Designing a minibinder against a DUF29 domain

The target is a DUF29 domain-containing protein from Cyanophyceae.

Target sequence: MEDLAKNEKRRVRSLLEQIIRHLLLYQYWDLEKQRNTNHCAAEIISFRNQVNEDLSANLRNYLEKNFSIIYSNGLDYVKAKTDLTDLPELCPYTLEQILDKNWLP

Starting binder sequence: GLTRKERFRALARFQEQAIKHPATFDAEEFADIFTEEELDALEELYANPKPWDDSWDLEENPELLEYYEELKRRNRAAAAGVRAVKAELRRRAQ

A model of the two together, with the target as the first chain:
């Protein structure tokens, strides 16, 4: 009976990683290299909308408990896909900020 | 002009209206906010969301398939909204 709960946890974790990746790119990647900041903003909006539609108190607690690992995975992905060197090793955002549809760094 | 936060909110409203309320989508509202260059970039993003974001490893995470299919549906609706706004900009230029 936990297969549905495990699938939901993986989905919200993956969506949160996407938001973190795009927030890091939005904040730290040279705007000329991105060509248009609306690209990152649009993806942040899309991922926030889907994660917030699925979020329960239990899933929020799961994200809080695993927050540092989720950030680390998002950071590693950004490092692998870009030449950025000055990214923060500790997450500069709170979970509340990451999920807030009105917030950008 | 609009602040960075106001532009972000306008994009969020654009996506909501194009995806959830297509029958009442008002292209004129967004033609005042976005340039054709920005709309071109958005249309490319919505049509092909994977150029630098191939992290939807569906082979290892098959439970994400439903989310990916829903994202594609949402992106098609948003792309239609972009095309409507671009058409409005071109009508204004005539």
């Amino acid at each position: 009976m936990e297969d549905l709960a495990k699938n939901e946890k993986r989905r919200v974790r993956s969506l949160l990683e996407q938001i973190i990746r795009h927030l890091l790119l939005y904040q730290y990647w040279d705007l000329e290299k991105q060509r248009n900041t609306n690209h990152c903003a649009a993806e942040i909006i899309s991922f926030r909308n889907q994660v917030n539609e699925d979020l329960s108190a239990n899933l929020r607690n799961y994200l809080e408990k695993n927050f540092s690992i989720i950030y680390s995975n998002g950071l590693d992905y950004v490092k692998a896909k870009t030449d950025l060197t000055d990214l923060p090793e500790l997450c500069p955002y709170t979970l509340e900020q990451i999920l807030d549809k009105n917030w950008l760094p | 002009g609009l602040t960075r936060k106001e532009r972000f909110r306008a994009l969020a409203r654009f996506q909501e209206q194009a995806i959830k309320h297509p029958a009442t989508f008002d292209a004129e509202e967004f033609a005042d906010i976005f340039t054709e260059e920005e709309l071109d970039a958005l249309e490319e993003l919505y049509a092909n969301p994977k150029p630098w974001d191939d992290s939807w490893d569906l082979e290892e995470n098959p439970e994400l398939l439903e989310y990916y299919e829903e994202l594609k549906r949402r992106n098609r609706a948003a792309a239609a909204g972009v095309r409507a706004v671009k058409a409005e900009l071109r009508r204004r230029a005539q």

All structures and effects described here come from computation, and none is an experimental measurement.

1. What happens to binding with Leu42Gln, a mutation in the binder's third helix? Prediction: Computed binding drops sharply. Leu42 rests against target Asn38, whereas the glutamine candidate cannot be placed reliably on the target. A polar amide may be a poor substitute for leucine's nonpolar surface, even beside a polar partner. The starting design remains the current lead.

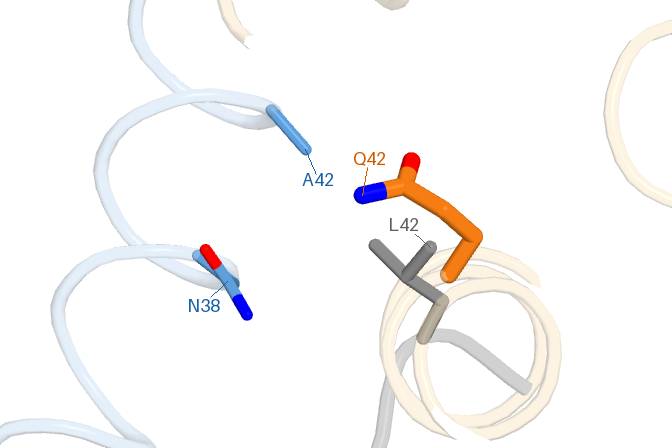
Leu42Gln near target Asn38 and Ala42, with the old side chain in gray, the new one in orange and target residues in blue. Only one of the repeated predictions is pictured each time, with dashes for its possible hydrogen bonds; the text follows the consensus of the predictions, so the two can differ.

2. How does Leu11Pro, in the binder's first helix, affect the complex? Prediction: This candidate is expected to be a much weaker binder. Leu11 covers a hydrophobic patch formed by target Ala41, Ala42 and Ile45, and with proline no dependable binding mode emerges. Proline has less reach and lacks the backbone NH needed for helical hydrogen bonding, so it probably harms both the contact and the helix. The lead is unchanged.

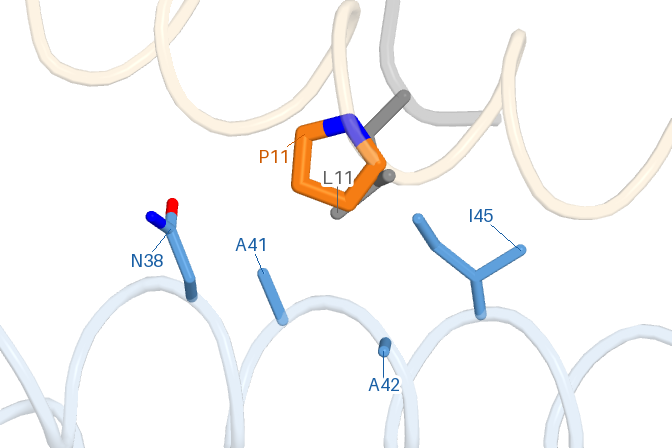
Leu11Pro beside target Asn38, Ala41, Ala42 and Ile45.

3. What does Phe8Ile do, one turn earlier in the same helix? Prediction: Computed binding falls a long way, and the mutation is dropped. Phe8 lies against target Ala41, Ile44, Ile45 and Leu104, bridging a helix and a loop. With isoleucine, the binder's position becomes uncertain. Hydrophobicity alone seems insufficient, since a shorter, branched side chain is unlikely to span the same surface as the ring.

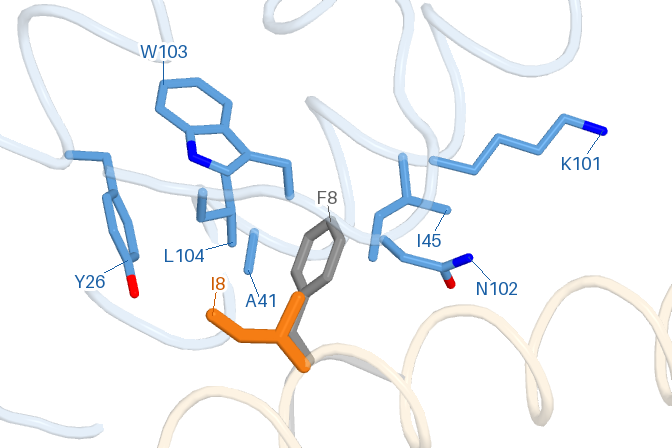
Phe8Ile with nearby target residues, including Ala41, Ile45 and Leu104.

4. What follows from Glu66Asn in the binder's fourth helix? Prediction: Computed binding goes down, so Glu66 stays. The glutamate only grazes target Arg11, and asparagine makes no lasting contact with the target. So faint a contact explains little, though losing a negative charge near an arginine, or introducing a residue less suited to helices, could contribute.

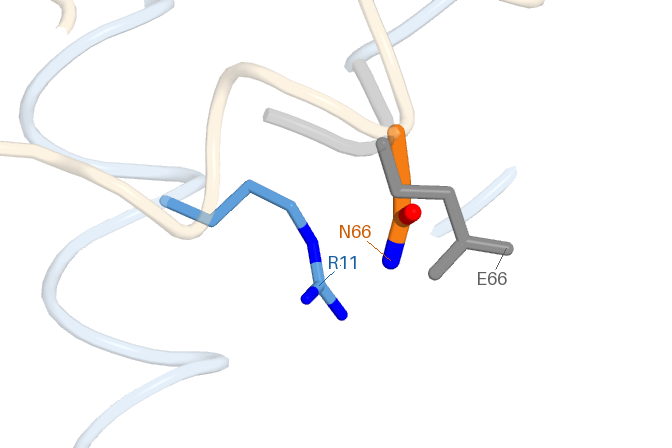
Glu66Asn and target Arg11.

5. How does the binder fare with Leu11Trp in its first helix? Prediction: A far weaker binder is expected. Tryptophan keeps leucine's contacts with target Ala41, Ala42 and Ile45 and also reaches Asn38, but the binder shifts. Its Trp52 gains contacts with target Arg11, Ser14 and Leu15, while its Gln15 loses a hydrogen bond to target Ser46 and its Leu45 and Glu63 leave target His39 and Arg10. Together with the proline result, this suggests that position 11 needs a helix-friendly side chain of about leucine's size. The starting design still leads.

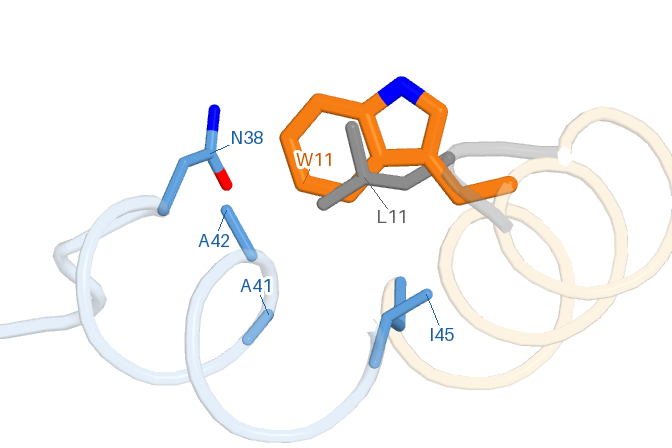
Leu11Trp against target Asn38, Ala41, Ala42 and Ile45.

6. What is the effect of Trp52Leu, in the loop between the binder's third and fourth helices? Prediction: Computed binding rises greatly. Trp52 touches target Leu25, whereas in the repositioned complex Leu52 nestles against target Leu15 and Phe47 and hydrogen-bonds through its backbone to Gln18. Binder Tyr46 now meets target Ala42, binder Asp53 hydrogen-bonds to target Ser14, and binder Trp56 lies against target Arg11. The fourth helix gives up contacts with target Arg10, Ser14 and Asp54. The smaller hydrophobic side chain probably lets the whole loop settle more snugly. This candidate becomes the current lead, and later mutations are made on it.

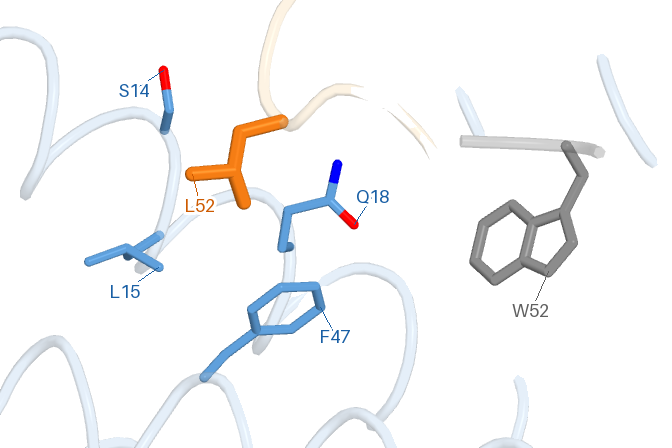
Trp52Leu near target Ser14, Leu15, Gln18 and Phe47, with the old binder laid onto the new pose.

7. Where does Lys5Arg, near the start of the binder's first helix, leave binding? Prediction: Computed binding is essentially unchanged. Lys5 brushes target Asn102, and arginine instead forms a hydrogen bond to the backbone of target Leu104. The positive charge is preserved, and a bond near the target's chain end may be worth little more than the bonds to water it replaces. The lead keeps Lys5.

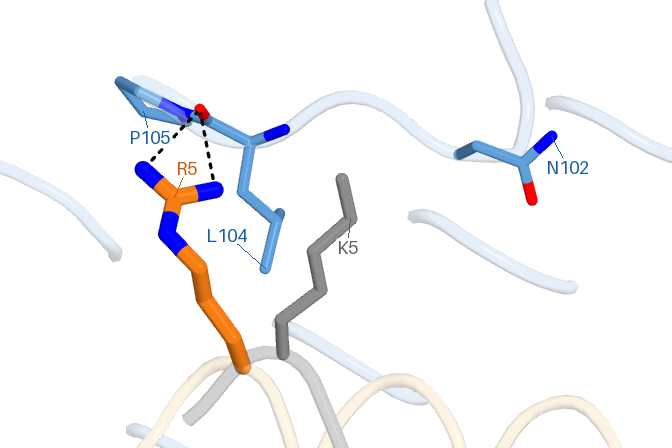
Lys5Arg beside target Asn102, Leu104 and Pro105.

8. What results from Tyr67Leu in the binder's fourth helix? Prediction: The candidate is expected to bind about as well as the current lead. Leucine preserves tyrosine's contacts with target Arg11, Leu15 and Gln50, but cannot make its hydrogen bond to Gln50. Elsewhere, binder Asn61 and Glu63 gain contacts with target Arg10 and Asn7, binder Asp53 and Trp56 lose their hydrogen bonds to target Ser14, and Trp56 leaves target Arg11. Binder Lys20 also nears the like-charged target Lys101. These changes may cancel, and the tyrosine hydroxyl appears dispensable. The mutation is not carried forward.

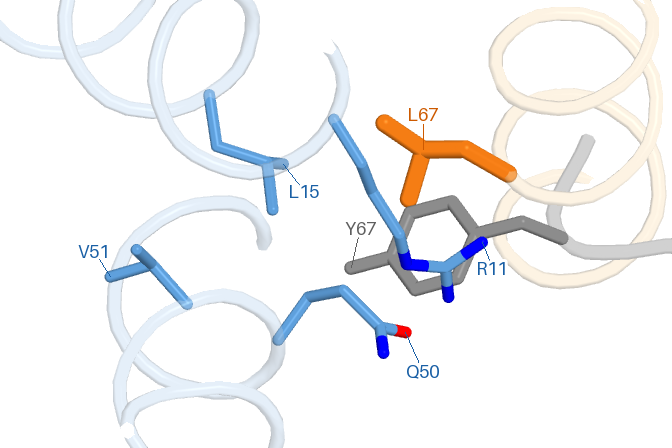
Tyr67Leu among target Arg11, Leu15, Gln50 and Val51.

9. How does binding respond to Phe8Glu in the binder's first helix? Prediction: There is a large fall in computed binding, and Phe8 is retained. The ring's contacts with target Ala41, Ile44, Ile45 and Leu104 give way to a complex with no trustworthy arrangement. Glutamate probably fails to cover this patch, as isoleucine does, and adds the cost of stripping water from a charge.

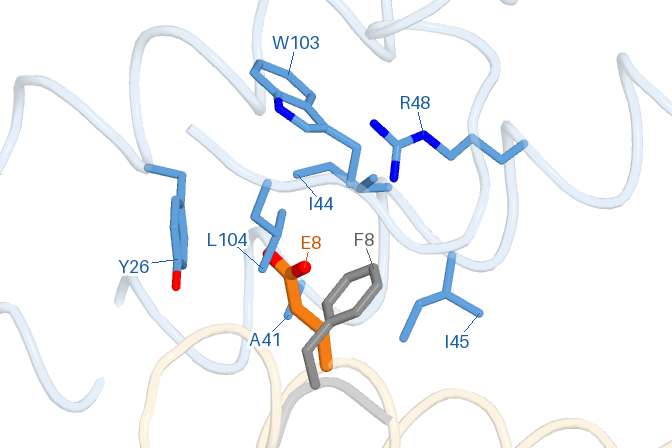
Phe8Glu near target Ala41, Ile44, Ile45, Arg48 and Leu104, with the candidate laid onto the earlier design's pose.

10. And what of Phe8Trp at the same position? Prediction: This candidate is expected to be a weaker binder than the current lead, which stands. Tryptophan keeps all of phenylalanine's partners, reaches target Tyr26 and hydrogen-bonds to the backbone of target Lys101. However, binder Gln15 loses its hydrogen bond to target Ser46. An aromatic ring seems to hold the binder in place better than isoleucine or glutamate, but the larger one may disturb how the helix sits.

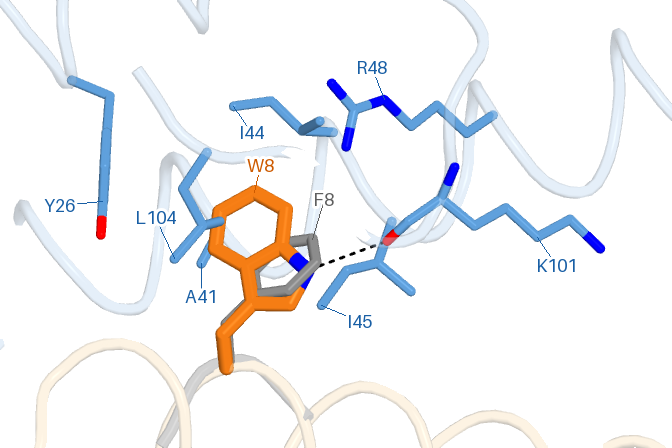
Phe8Trp with nearby target residues, including Tyr26, Ile44, Ile45, Lys101 and Leu104.

11. What does Leu64Lys, in the binder's fourth helix, do to binding? Prediction: Computed binding declines, and Leu64 is kept. Leucine leans on target Asn7, while lysine finds no consistent partner. Binder Leu52 and Glu63 gain contacts with target Ser14 and Asn7, but the hydrogen bonds to target Ser46 and Ser14 from binder Gln15 and Asp53 go, as does the Tyr46 contact with target Ala42. A positive charge is plausibly unwelcome near target Arg10 and Arg11.

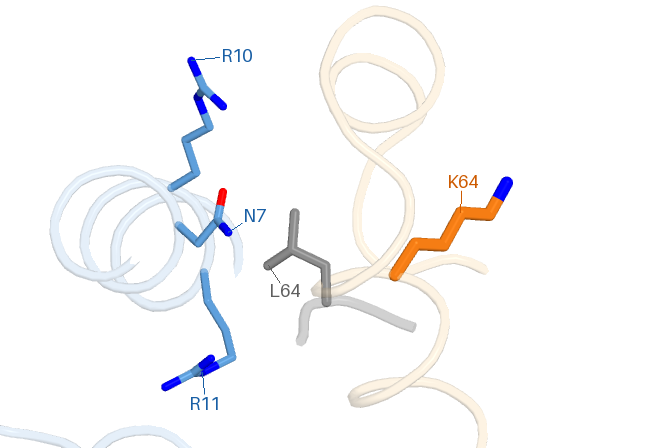
Leu64Lys near target Asn7, Arg10 and Arg11.

12. How does Trp56Thr, in the loop carrying binder Leu52, turn out? Prediction: The expected result is a much weaker binder. Trp56 lies against target Arg11 and Ser14 and hydrogen-bonds to the serine, whereas threonine stays out of regular contact with the target. Binder Asp53 and Asn61 also lose hydrogen bonds to target Ser14 and Asn7, and binder Tyr46 leaves target Ala42, although Glu63 gains a contact with target Asn7. A broad indole ring suits an arginine neighbor and may brace the surrounding loop. The lead keeps its tryptophan.

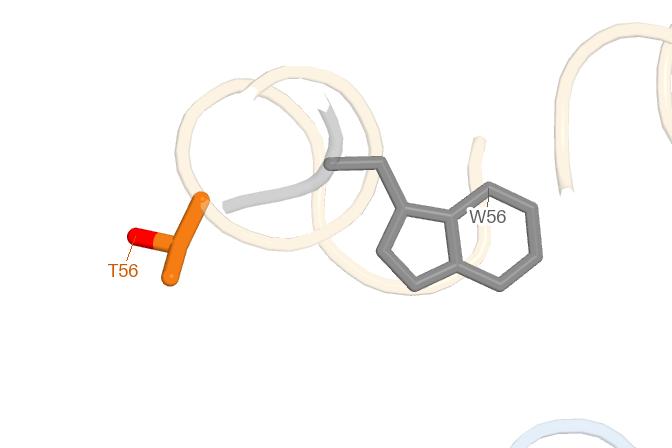
Trp56Thr with the old binder laid onto the new pose and no target residue close enough to be drawn.

13. What is the outcome of Leu45Val in the binder's third helix? Prediction: Computed binding goes down, so the lead holds. In the current lead, Leu45 touches target His39; valine touches both His39 and Glu43. These contacts do not account for the decline. Valine branches at its beta carbon, right beside the backbone, and may suit the helix less well than leucine.

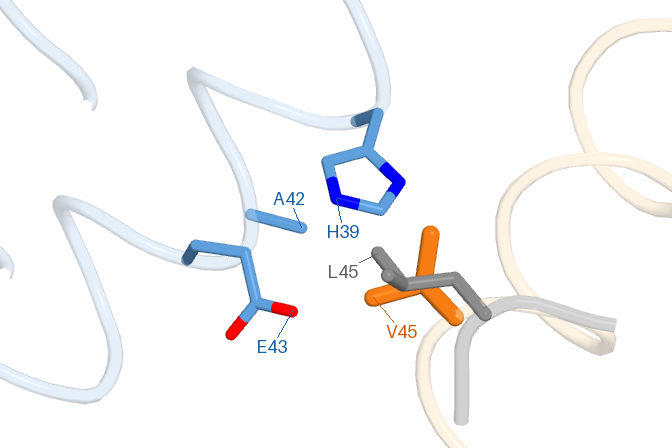
Leu45Val beside target His39, Ala42 and Glu43.

14. What happens with Asn61Tyr, in the loop just before the binder's fourth helix? Prediction: Computed binding goes down steeply. Asn61 sits against target Asn7 and hydrogen-bonds to it, while tyrosine only skims target Asn7 and Arg10. Binder Trp56 also loses its hydrogen bond to target Ser14, and binder Tyr46 its contact with target Ala42. A compact amide seems to match this polar spot in a way that a bulky ring cannot. Asn61 remains in the lead.

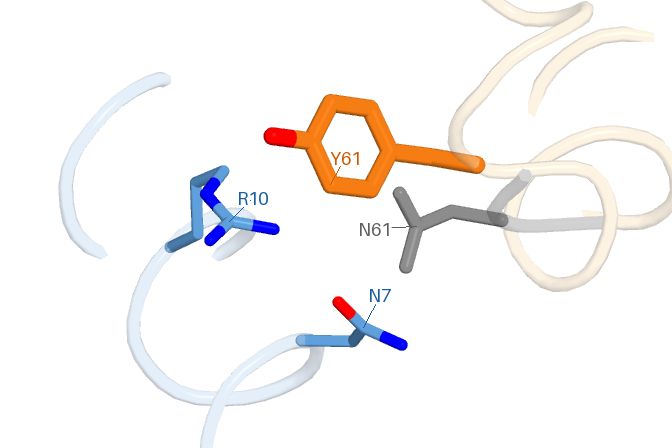
Asn61Tyr near target Asn7 and Arg10.

15. How does Leu45Ile, in the binder's third helix, compare with the current lead? Prediction: It is expected to be a weaker binder and is set aside. Isoleucine touches target His39 just as leucine does, but binder Asp53 loses its hydrogen bond to target Ser14 and binder Glu63 parts from target Leu4. Since isoleucine matches leucine in size and shares valine's beta branch, shape or helix preference is a likelier explanation for both results than volume.

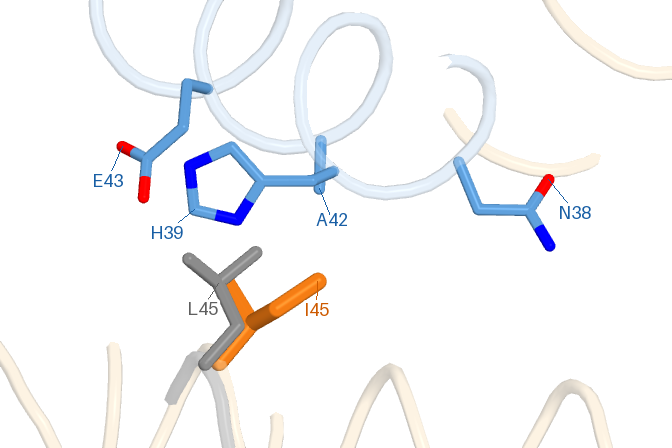
Leu45Ile beside target Asn38, His39, Ala42 and Glu43.

16. What does Phe8Val bring to the binder's first helix? Prediction: Computed binding is greatly reduced, and the lead is unchanged. Phenylalanine spans target Ala41, Ile44, Ile45 and Leu104, while the valine candidate has no well-defined position on the target. Every nonaromatic replacement tried here behaves this way, and tryptophan also falls short, which suggests a site that fits a phenyl ring closely.

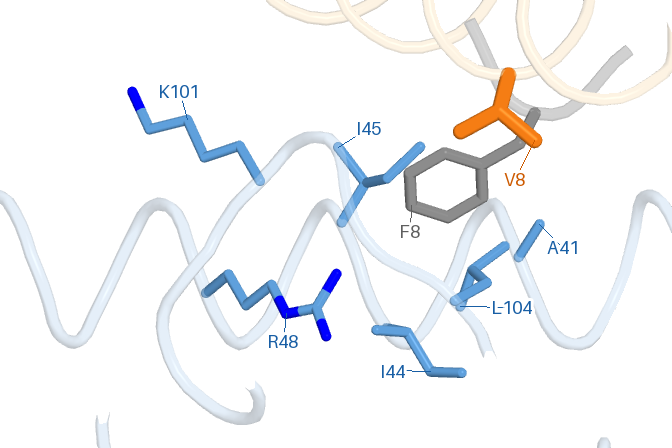
Phe8Val with nearby target residues, including Ala41, Ile44, Ile45 and Leu104.

17. What is the effect of Leu71His in the binder's fourth helix? Prediction: Computed binding goes up. Leu71 makes only glancing contact with target Phe47 and Gln50, whereas histidine rests against Phe47 and hydrogen-bonds to Gln50. Binder Tyr67 gives up its own bond to Gln50 and its contact with target Leu15. Binder Gln15 trades a hydrogen bond to target Ser46 for one to the backbone of target Ala42, while lying against Ser46, and binder Glu63 reaches target Asn7. A ring that is both aromatic and polar probably suits a site where a phenyl group adjoins an amide. This candidate becomes the current lead.

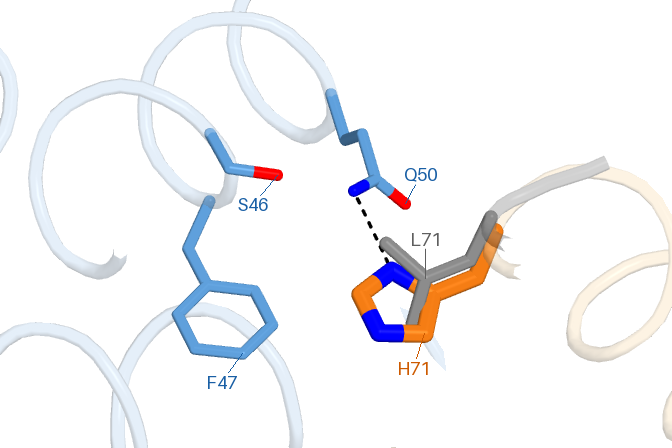
Leu71His beside target Ser46, Phe47 and Gln50.

The best design overall carries Trp52Leu and Leu71His. It is expected to be a much stronger binder than the starting design, and its interface is modelled with confidence.

Final binder sequence: GLTRKERFRALARFQEQAIKHPATFDAEEFADIFTEEELDALEELYANPKPLDDSWDLEENPELLEYYEEHKRRNRAAAAGVRAVKAELRRRAQ

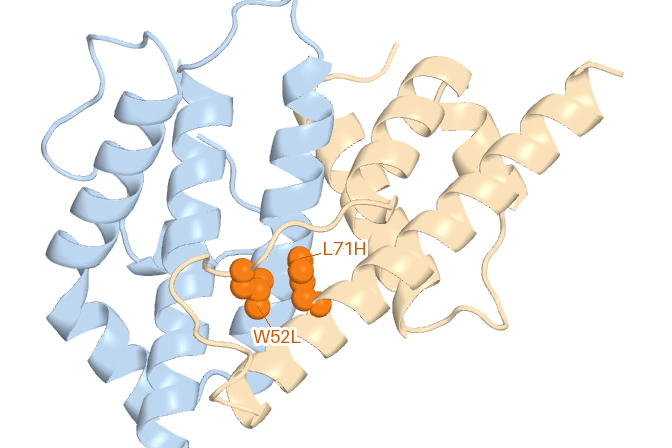
The whole final complex, with the target in pale blue, the binder in pale orange and the side chains that differ from the start as orange spheres.

For this target, the predictions favor closely fitted hydrophobic side chains on the patch formed by target Ala41, Ala42, Ile44, Ile45 and Leu104: phenylalanine at binder position 8 and leucine at 11. They also favor leucine at binder positions 42 and 45, near target Asn38 and His39. In the binder's loop, they favor leucine at 52 against target Leu15 and Phe47, tryptophan at 56 against target Arg11 and Ser14, and asparagine at 61 bonding to target Asn7. In the fourth helix, they favor leucine at 64, glutamate at 66 and histidine at 71, which serves both target Phe47 and Gln50. Binder positions 5 and 67 tolerate the alternatives tried. Binder Lys20 and Arg74 form salt bridges to target Glu53 in both the starting and final models, though neither is tested by mutation.

The predictions argue against small or charged residues at binder position 8, tryptophan at 8, 11 or 52, proline at 11, glutamine at 42, beta branching at 45, a small side chain at 56, a bulky one at 61, and a positive charge at 64 near the target's arginines. An added contact is no guarantee of better computed binding: the predictions favor side chains that fit their own site and let the rest of the interface sit well.